# Designing a minibinder along the last strand of a phage methyltransferase

Three residues from the end of a bacterial phage N-6-adenine-methyltransferase sits a phenylalanine that offers a binder both an aromatic ring and a stretch of strand backbone. Our 72-residue minibinder starts out using both. Every structure here is a computed model, and every change in binding is a prediction, with no measurement behind it.

Target sequence: MRENDEWYTPKEIIQSLGEFDLDPATSLIAYEQNKSAKRYFTAENDGLLQEWHGRVWLNPPYPNPLIQQFLRKMAEHNNGIALVFAKIEAKWFHDIVLKCATAVKFLYNRVRFYKPDGTQGLQPRNGSMLIAYGRDNAEMLMNNALKGKFLFLN

Starting binder: DEEEEKKKEYTKEFRERLKEAIANAPPGETPVILLDLDDDNNAKFVTKYAPKGDPDFLYFIILFFLFYDDDD

Backbone model:
């Protein structure tokens, strides 16, 4: 068991994984904090209805069915990295992630997030994982600075 | 820099192991490859095979890998 129970911020995570072209599920407040990608969509745009191009950073909305819909669209796009809670008991992990993702990394350190309404969580409650779609993204995830367990799946 | 050289080394090993695992995969199965780094950044690779299109079996591999240590 790792002794150090530190936490990451989304900006730190994103910077460790290179440059992204699109964030289809952010907010103005979140984007101001992390500058996740060159282009972005918010809830007003509805990223599920847009065409996705390039290398995608996805931190999807938490409620069902939106998280499932975004993960399915990312799997179809198949070029990017998603950050989600490490809820391996969730049906979307079984049905979408295990079937479609190229690789996952279960982070040892927790991640502090901004909520969709712009408020920041004061203390991380859940562990997180990164999900890579495409082999180039899987290799970037494998060898970035973030500590965790890496698995190649597909 | 030493960190970048170590990343190049285990990245190369991953690619070699994946190529070998694909070539050696039993019919209807796909490789699952774990990489875990110890506190000294030494890489540990484990290769398993899971039936294609069977997320239940893959899920059990992941549970075992995440939660069971052999030193117990």
């Amino acid at each position: 068991m790792r002794e150090n129970d530190e936490w990451y911020t989304p900006k730190e995570i994103i910077q460790s994984l290179g440059e992204f072209d699109l964030d289809p599920a952010t907010s103005l407040i979140a984007y101001e904090q992390n500058k996740s990608a060159k282009r972005y969509f918010t809830a007003e745009n509805d990223g599920l209805l847009q065409e996705w191009h390039g290398r995608v950073w996805l931190n999807p909305p938490y409620p069902n069915p939106l998280i499932q819909q975004f993960l399915r669209k990312m799997a179809e796009h198949n070029n990017g990295i998603a950050l989600v809670f490490a809820k391996i008991e969730a049906k979307w992990f079984h049905d979408i992630v295990l079937k479609c993702a190229t690789a996952v990394k279960f982070l040892y350190n927790r991640v502090r997030f901004y909520k969709p309404d712009g408020t920041q969580g004061l203390q991380p409650r859940n562990g997180s994982m990164l999900i890579a779609y495409g082999r180039d993204n899987a290799e970037m995830l494998m060898n970035n600075a973030l500590k965790g367990k890496f698995l190649f799946l597909n | 820099d030493e960190e970048e050289e170590k990343k190049k080394e285990y990245t190369k090993e991953f690619r070699e192991r994946l190529k070998e695992a694909i070539a050696n995969a039993p019919p209807g199965e796909t490789p699952v490859i774990l990489l875990d780094l110890d506190d000294d950044n030494n890489a540990k690779f484990v290769t398993k095979y899971a039936p294609k299109g069977d997320p239940d079996f893959l899920y059990f591999i992941i549970l075992f890998f995440l939660f069971y240590d052999d030193d117990d």

That phenylalanine is the target's Phe152. The binder's strand pairs with it and with Phe150. The binder's first helix lies against the target's Arg135, Glu139, Met142 and Asn143, while its second helix covers a largely nonpolar patch including Ile88, Phe93, Leu98 and Phe106.

Throughout, residues numbered up to 72 belong to the binder, and higher numbers belong to the target. Each candidate is made from the best design so far and compared with it.

## The two helices

What happens if Y10R puts an arginine in the binder's first helix?

Prediction: The replacement is expected to help. Tyr10 only grazes the target's Met142 and Asn143, whereas Arg10 rests against Met142 and hydrogen-bonds to Asn143. A long, flexible chain with a polar tip plausibly suits this mixed surface. Y10R is carried forward.

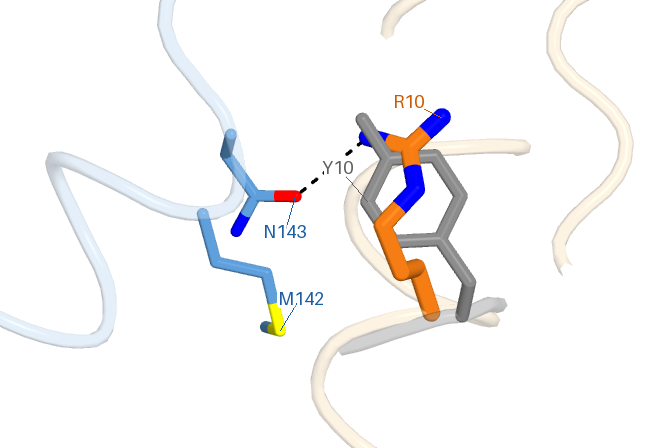
Y10R beside Met142 and Asn143, with the old side chain in gray, the new one in orange and target residues in blue. These views use one predicted model apiece and draw its polar contacts as dashes; some don't hold up in repeat predictions, and the text doesn't count them.

How does the binder respond to D38E, in the loop after its strand, together with P55A in the second helix?

Prediction: The pair is predicted to destabilize the complex severely. Glu38 reaches the target's Tyr108 and Ala55 meets Leu98, but the binder shifts. Leu58 loses Leu153, and Phe65 loses Lys149 and Leu151. Neither replacement can be blamed alone, and both are dropped.

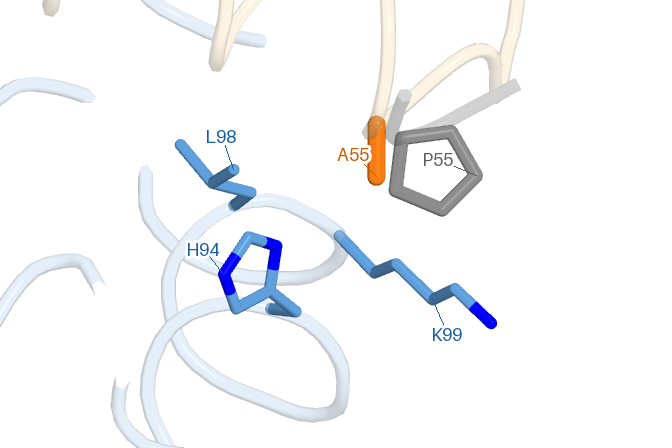
P55A with the target's His94, Leu98 and Lys99.

What about reversing the charge at position 10 with R10E?

Prediction: This is expected to hurt. Glu10 hardly reaches Met142 and makes no hydrogen bond to Asn143. Elsewhere, Asp36 loses its salt bridge to Lys149, while Leu66 gains a backbone hydrogen bond to that lysine. Negative charge may be unwelcome at position 10, so arginine stays.

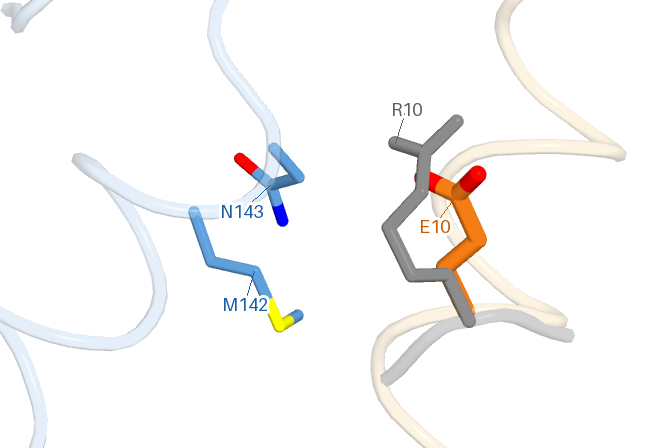
R10E with the target's Met142 and Asn143.

## The strand and the loop after it

Does trimming one carbon from a strand residue, I33V, matter?

Prediction: The replacement is predicted to be harmful. Val33 keeps the backbone hydrogen bond that Ile33 makes with Phe152, so the contacts do not explain the result. Isoleucine is retained.

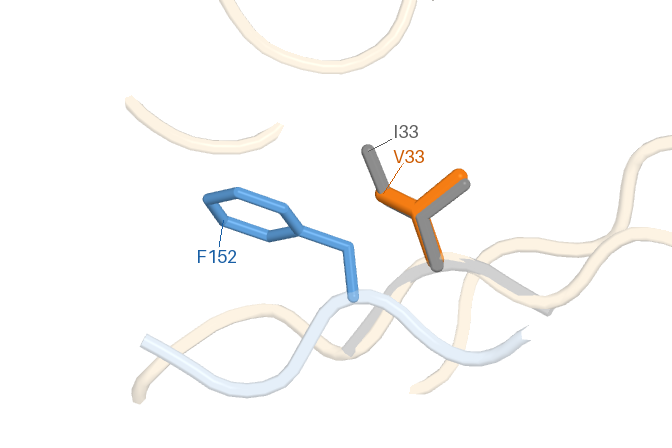
I33V with the target's Phe152.

What does L34M do at the next position?

Prediction: It is predicted to be harmless, though it offers no gain. Methionine lies against the target's Leu151 as leucine does, suggesting that either nonpolar chain serves. Leu18 loses touch with Arg135 at no apparent cost. Leu34 remains.

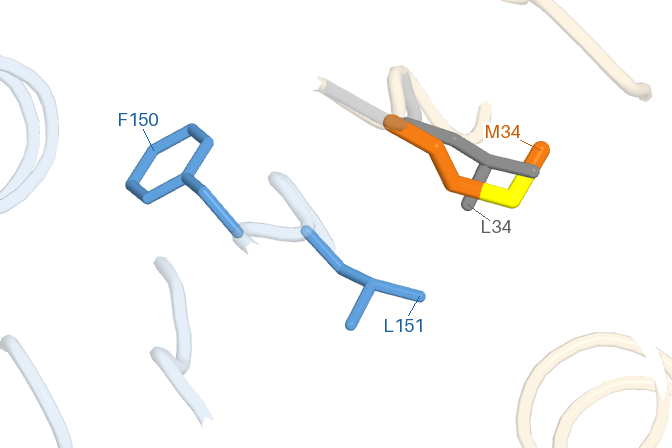
L34M with the target's Phe150 and Leu151.

Just beyond the strand, what follows from exchanging a nonpolar side chain for an amide with L37Q?

Prediction: The replacement is predicted to stabilize the complex. Leu37 has no lasting contact with the target. Gln37 hydrogen-bonds to Lys105 and to the backbone of Met142, and its own backbone pairs with Gly148. An amide can both donate and accept hydrogen bonds, which probably suits this spot. Asp38 also gains Tyr108, although Leu35 leaves Met142 and the Asp36 salt bridge opens. L37Q joins the best design so far.

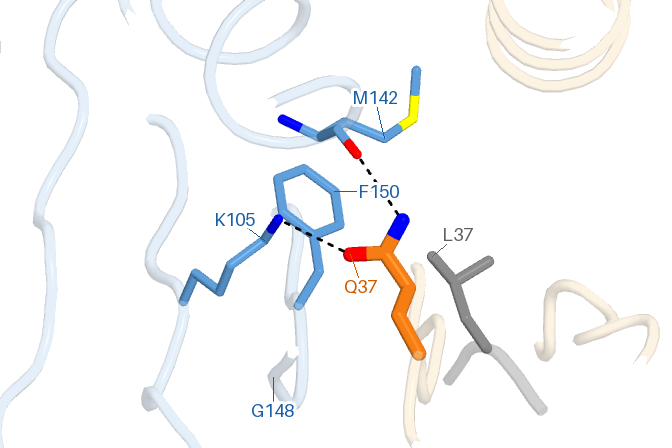
L37Q with the target's Lys105, Met142, Gly148 and Phe150.

## The second helix

How does a smaller ring fare in Y59H?

Prediction: It is expected neither to help nor to hurt. Tyr59 sits against Ile88, Phe93, His94 and Leu98. His59 keeps the last three and hydrogen-bonds to the backbone of Ile88, while the binder's Leu63 picks up contact with that isoleucine. Either ring seems adequate, and tyrosine stays.

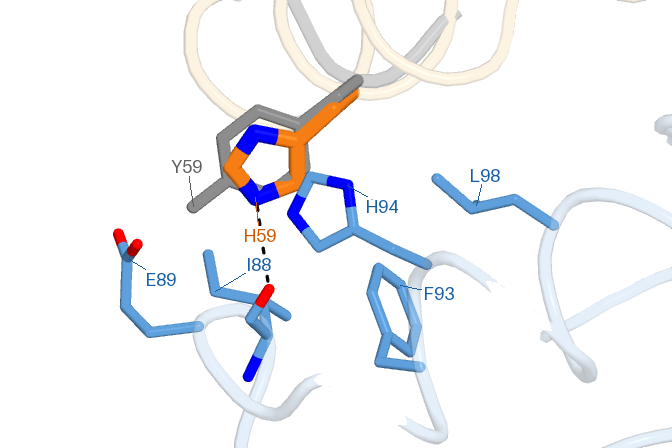
Y59H with the target's Ile88, Phe93, His94 and Leu98.

And if L58K places a charge next door?

Prediction: This candidate is predicted to be very harmful. Leu58 nestles against the target's Leu98 and Leu153, but with lysine the binder has no reliably modelled position on the target. Burying a charge among leucines is a likely cause, though there are no trustworthy new contacts to inspect. Leucine is kept.

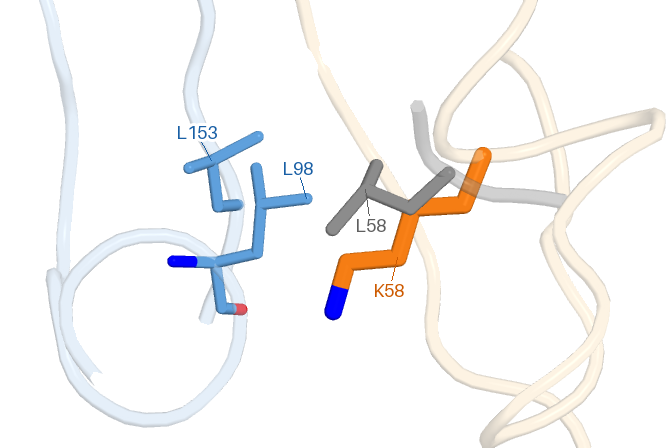
L58K laid onto the earlier design's pose, with the target's Leu98 and Leu153.

## Around the target's Met142

What does an aromatic ring on the strand, L35Y, change?

Prediction: It is predicted to be harmless. Like leucine, Tyr35 touches Phe150 and pairs with its backbone, so the ring appears to fit without improving the pairing. Nearby contacts rearrange, and the Asp36 salt bridge returns. Leu35 stays.

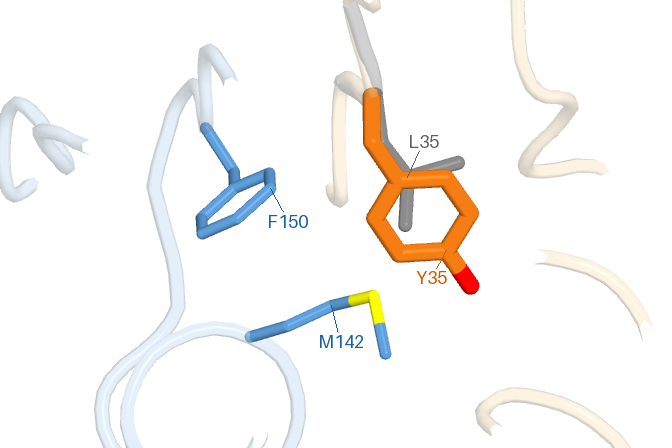
L35Y with the target's Met142 and Phe150.

Back in the first helix, what is the effect of a bulky ring, R10W?

Prediction: No appreciable change in binding is expected. Trp10 merely brushes Met142 and Asn143, giving up arginine's hydrogen bond. Asp36 regains its salt bridge and Gln37 adds contacts with Lys147 and Gly148, which may compensate. The replacement is not adopted.

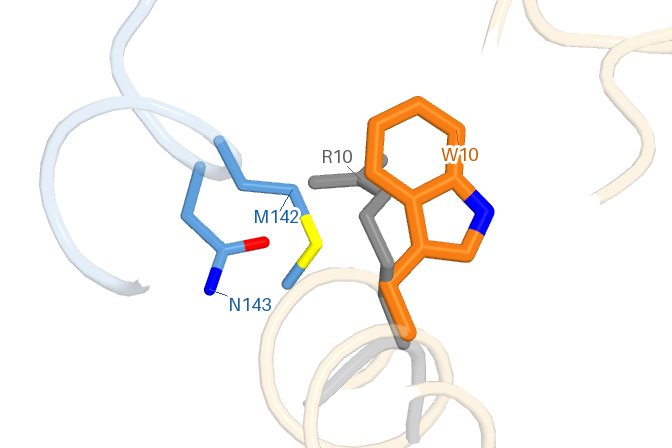
R10W with the target's Met142 and Asn143.

What if R10A removes most of that side chain?

Prediction: This too is predicted to be harmless. Ala10 scarcely meets Met142 or Asn143, while Leu35 recovers Met142 and the Asp36 salt bridge forms again. Arg10 is kept, but its hydrogen bond seems dispensable, at least with Gln37 present. That makes charge a more plausible explanation than lost contact for the glutamate result.

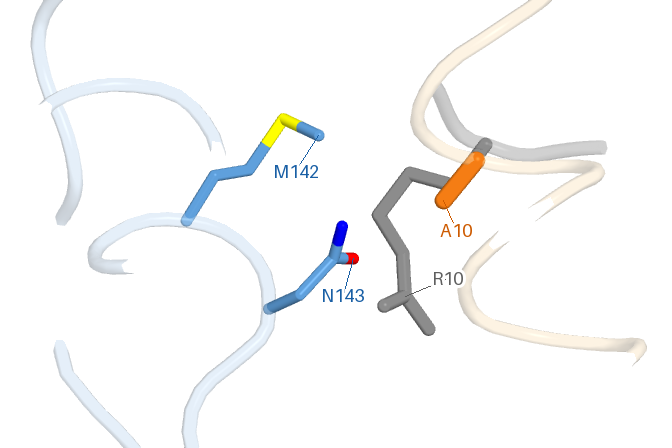
R10A with the target's Met142 and Asn143.

## The ends of the strand and the first helix

How do V32Y on the strand and Q37I in the loop act together?

Prediction: They are expected to hurt a great deal. Tyr32 makes firmer contact with Leu153 than valine does, but Leu58 loses that same partner. Ile37 only skims Met142, and the hydrogen bonds to Lys105, Met142 and Gly148 disappear. Their loss is a reasonable suspect, although the two replacements are not tested separately. Neither is kept.

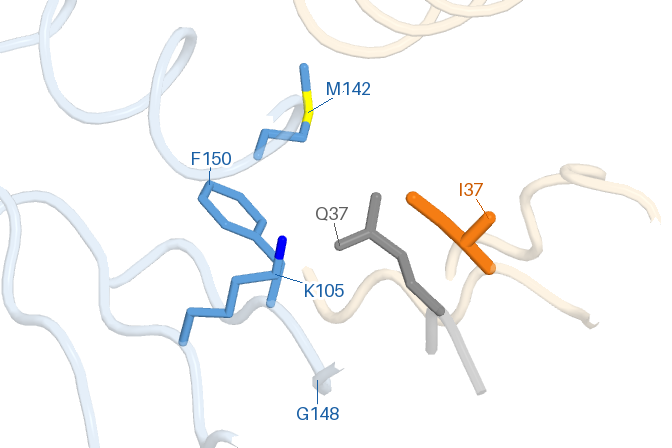
Q37I with the target's Lys105, Met142, Gly148 and Phe150.

What comes of adding two charges, I22E in the first helix and T30K on the strand?

Prediction: Together they are predicted to stabilize the complex. Neither Ile22 nor Thr30 holds on to the target. Glu22 forms a salt bridge with Arg135, and Lys30 hydrogen-bonds to the backbone of Leu153 and to the terminal Asn154. Both seem to reach polar partners previously left unmet, so neither can take sole credit. The gain comes even though Leu58 loses Leu153 and Arg10 lies near the like-charged Lys147. Both replacements are carried forward.

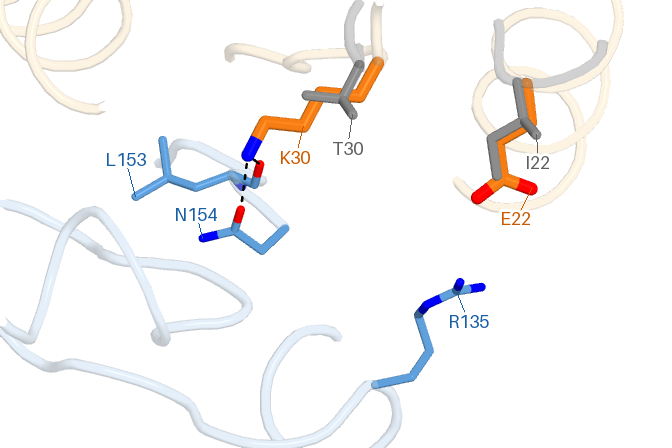
I22E and T30K with the target's Arg135, Leu153 and Asn154.

## The second helix and the tail

What does proline do within the second helix, in Y59P?

Prediction: It is predicted to destabilize the complex. Pro59 retains His94 and Leu98 but loses Ile88 and Phe93, both of which tyrosine and histidine reach. Pro55 also comes away from Leu98. The missing ring and proline's tendency to disturb helices may both contribute. Tyr59 stays.

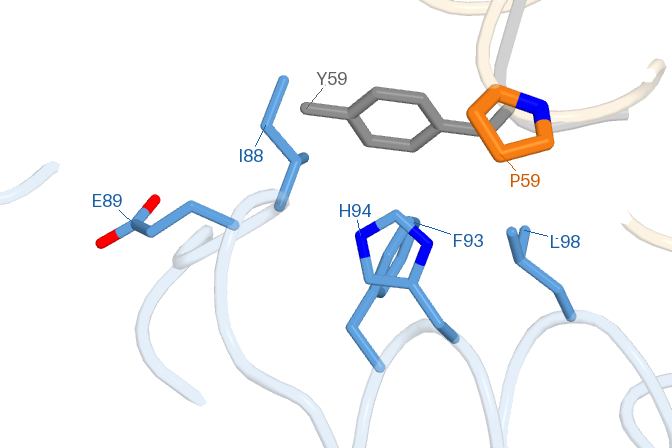
Y59P with the target's Ile88, Phe93, His94 and Leu98.

Does D69G, in the binder's acidic tail, make a difference?

Prediction: The replacement is predicted to be harmless. Asp69 has no persistent partner and Gly69 only grazes Lys149, so there is probably little to gain or lose. Aspartate remains.

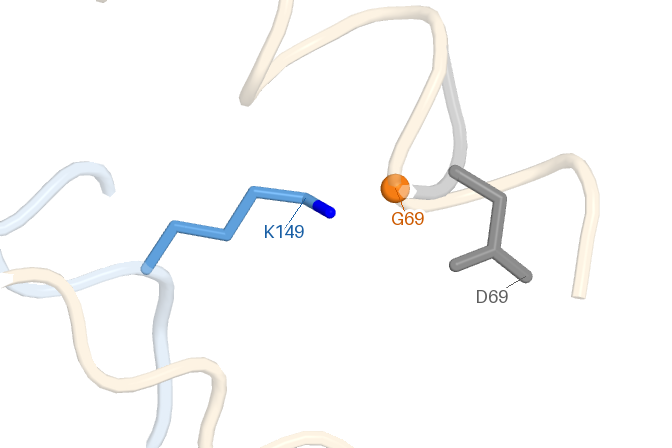
D69G with the target's Lys149.

What about lengthening an acid in the second helix with D56E?

Prediction: It is expected to leave binding much as it is. Glu56 reaches His94 with a hydrogen bond that aspartate does not make, and Leu58 regains Leu153. An exposed hydrogen bond competes with water, which may explain the lack of benefit. The replacement is set aside.

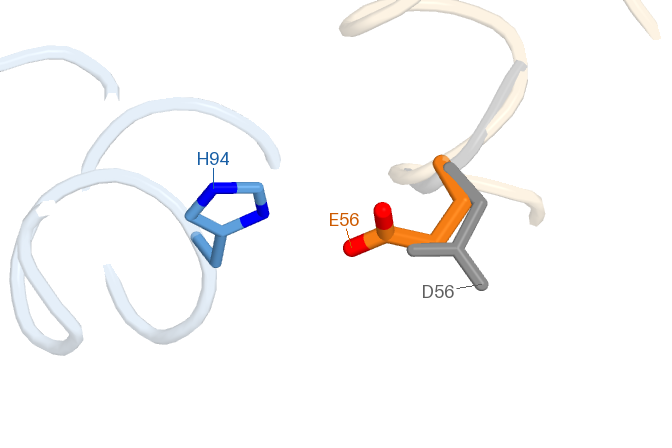
D56E with the target's His94.

How does position 58 respond to a small polar residue, L58T?

Prediction: The change is predicted to be harmless. Leu58 now leans only on Leu98, and Thr58 just brushes Leu98 and Leu153. Close nonpolar contact seems optional here, so lysine's problem is more likely its charge or length, though it was tried in an earlier design. Leucine stays.

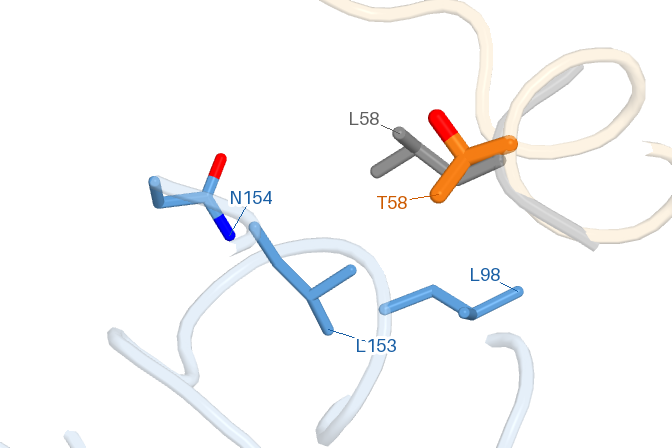
L58T with the target's Leu98, Leu153 and Asn154.

## Along the target's last strand

What happens when D36E on the strand accompanies F65Y in the second helix?

Prediction: The combination is expected to hurt. Asp36 hydrogen-bonds to Tyr108 and forms a salt bridge with Lys149, but Glu36 holds neither. Gln37 also loses its bonds to Lys105 and Met142. Tyr65 preserves phenylalanine's contacts with Lys149 and Leu151. This points toward the longer acid without isolating it, and both replacements are dropped.

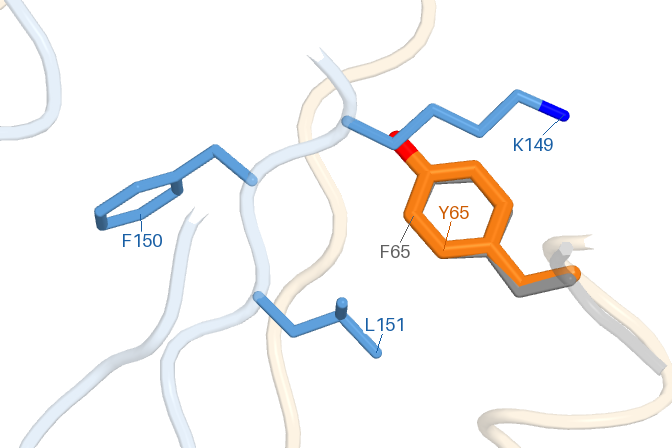
F65Y with the target's Lys149, Phe150 and Leu151.

What does moving a side-chain branch do in I33L?

Prediction: It is predicted to be harmless. Leu33 keeps the backbone hydrogen bond to Phe152, as isoleucine and valine do. Since only the smaller valine fares worse, side-chain volume may matter, perhaps within the binder's own fold. Ile33 stays.

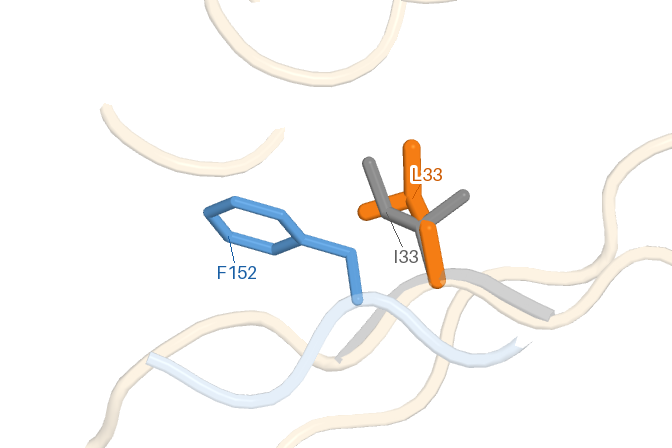
I33L with the target's Phe152.

## What this target wants from a binder

The best design overall carries Y10R, I22E, T30K and L37Q. Its interface is modelled with confidence, and its predicted binding is far better than that of the starting design.

Final binder: DEEEEKKKERTKEFRERLKEAEANAPPGEKPVILLDQDDDNNAKFVTKYAPKGDPDFLYFIILFFLFYDDDD

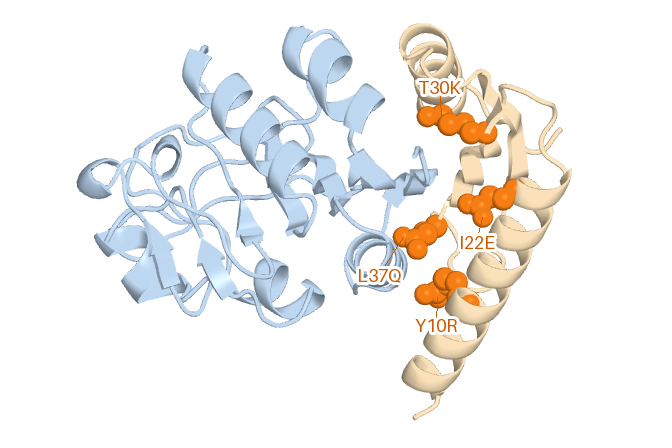
The whole final complex, with the target in pale blue, the binder in pale orange and side chains that differ from the start as orange spheres.

The predictions favor a binder strand whose backbone pairs with the target's Phe152 and Phe150 through positions 33 and 35. Isoleucine or leucine suits position 33, leucine or methionine suits 34, and leucine or tyrosine suits 35. The helices supply nonpolar cover: Phe14 and Leu18 meet Phe152, and Ile62 and Leu66 meet Phe106, although none of these four was varied. Position 59 favors a ring, tyrosine or histidine, that spans Ile88 to Leu98.

Around this core, the predictions favor polar side chains with well-placed partners. Glutamine at 37 links Lys105, Met142 and Gly148, beside an aspartate at 36 that reaches Tyr108 and Lys149. Glutamate at 22 and lysine at 30, tested only together, meet Arg135 and the target's C-terminal residues. Position 10 prefers arginine to the original tyrosine, but later tolerates tryptophan and alanine.

The models argue against lysine at 58, proline at 59, glutamate at 10 and valine at 33. They also disfavor the pairs D38E with P55A, V32Y with Q37I, and D36E with F65Y, without showing which member of each does the damage.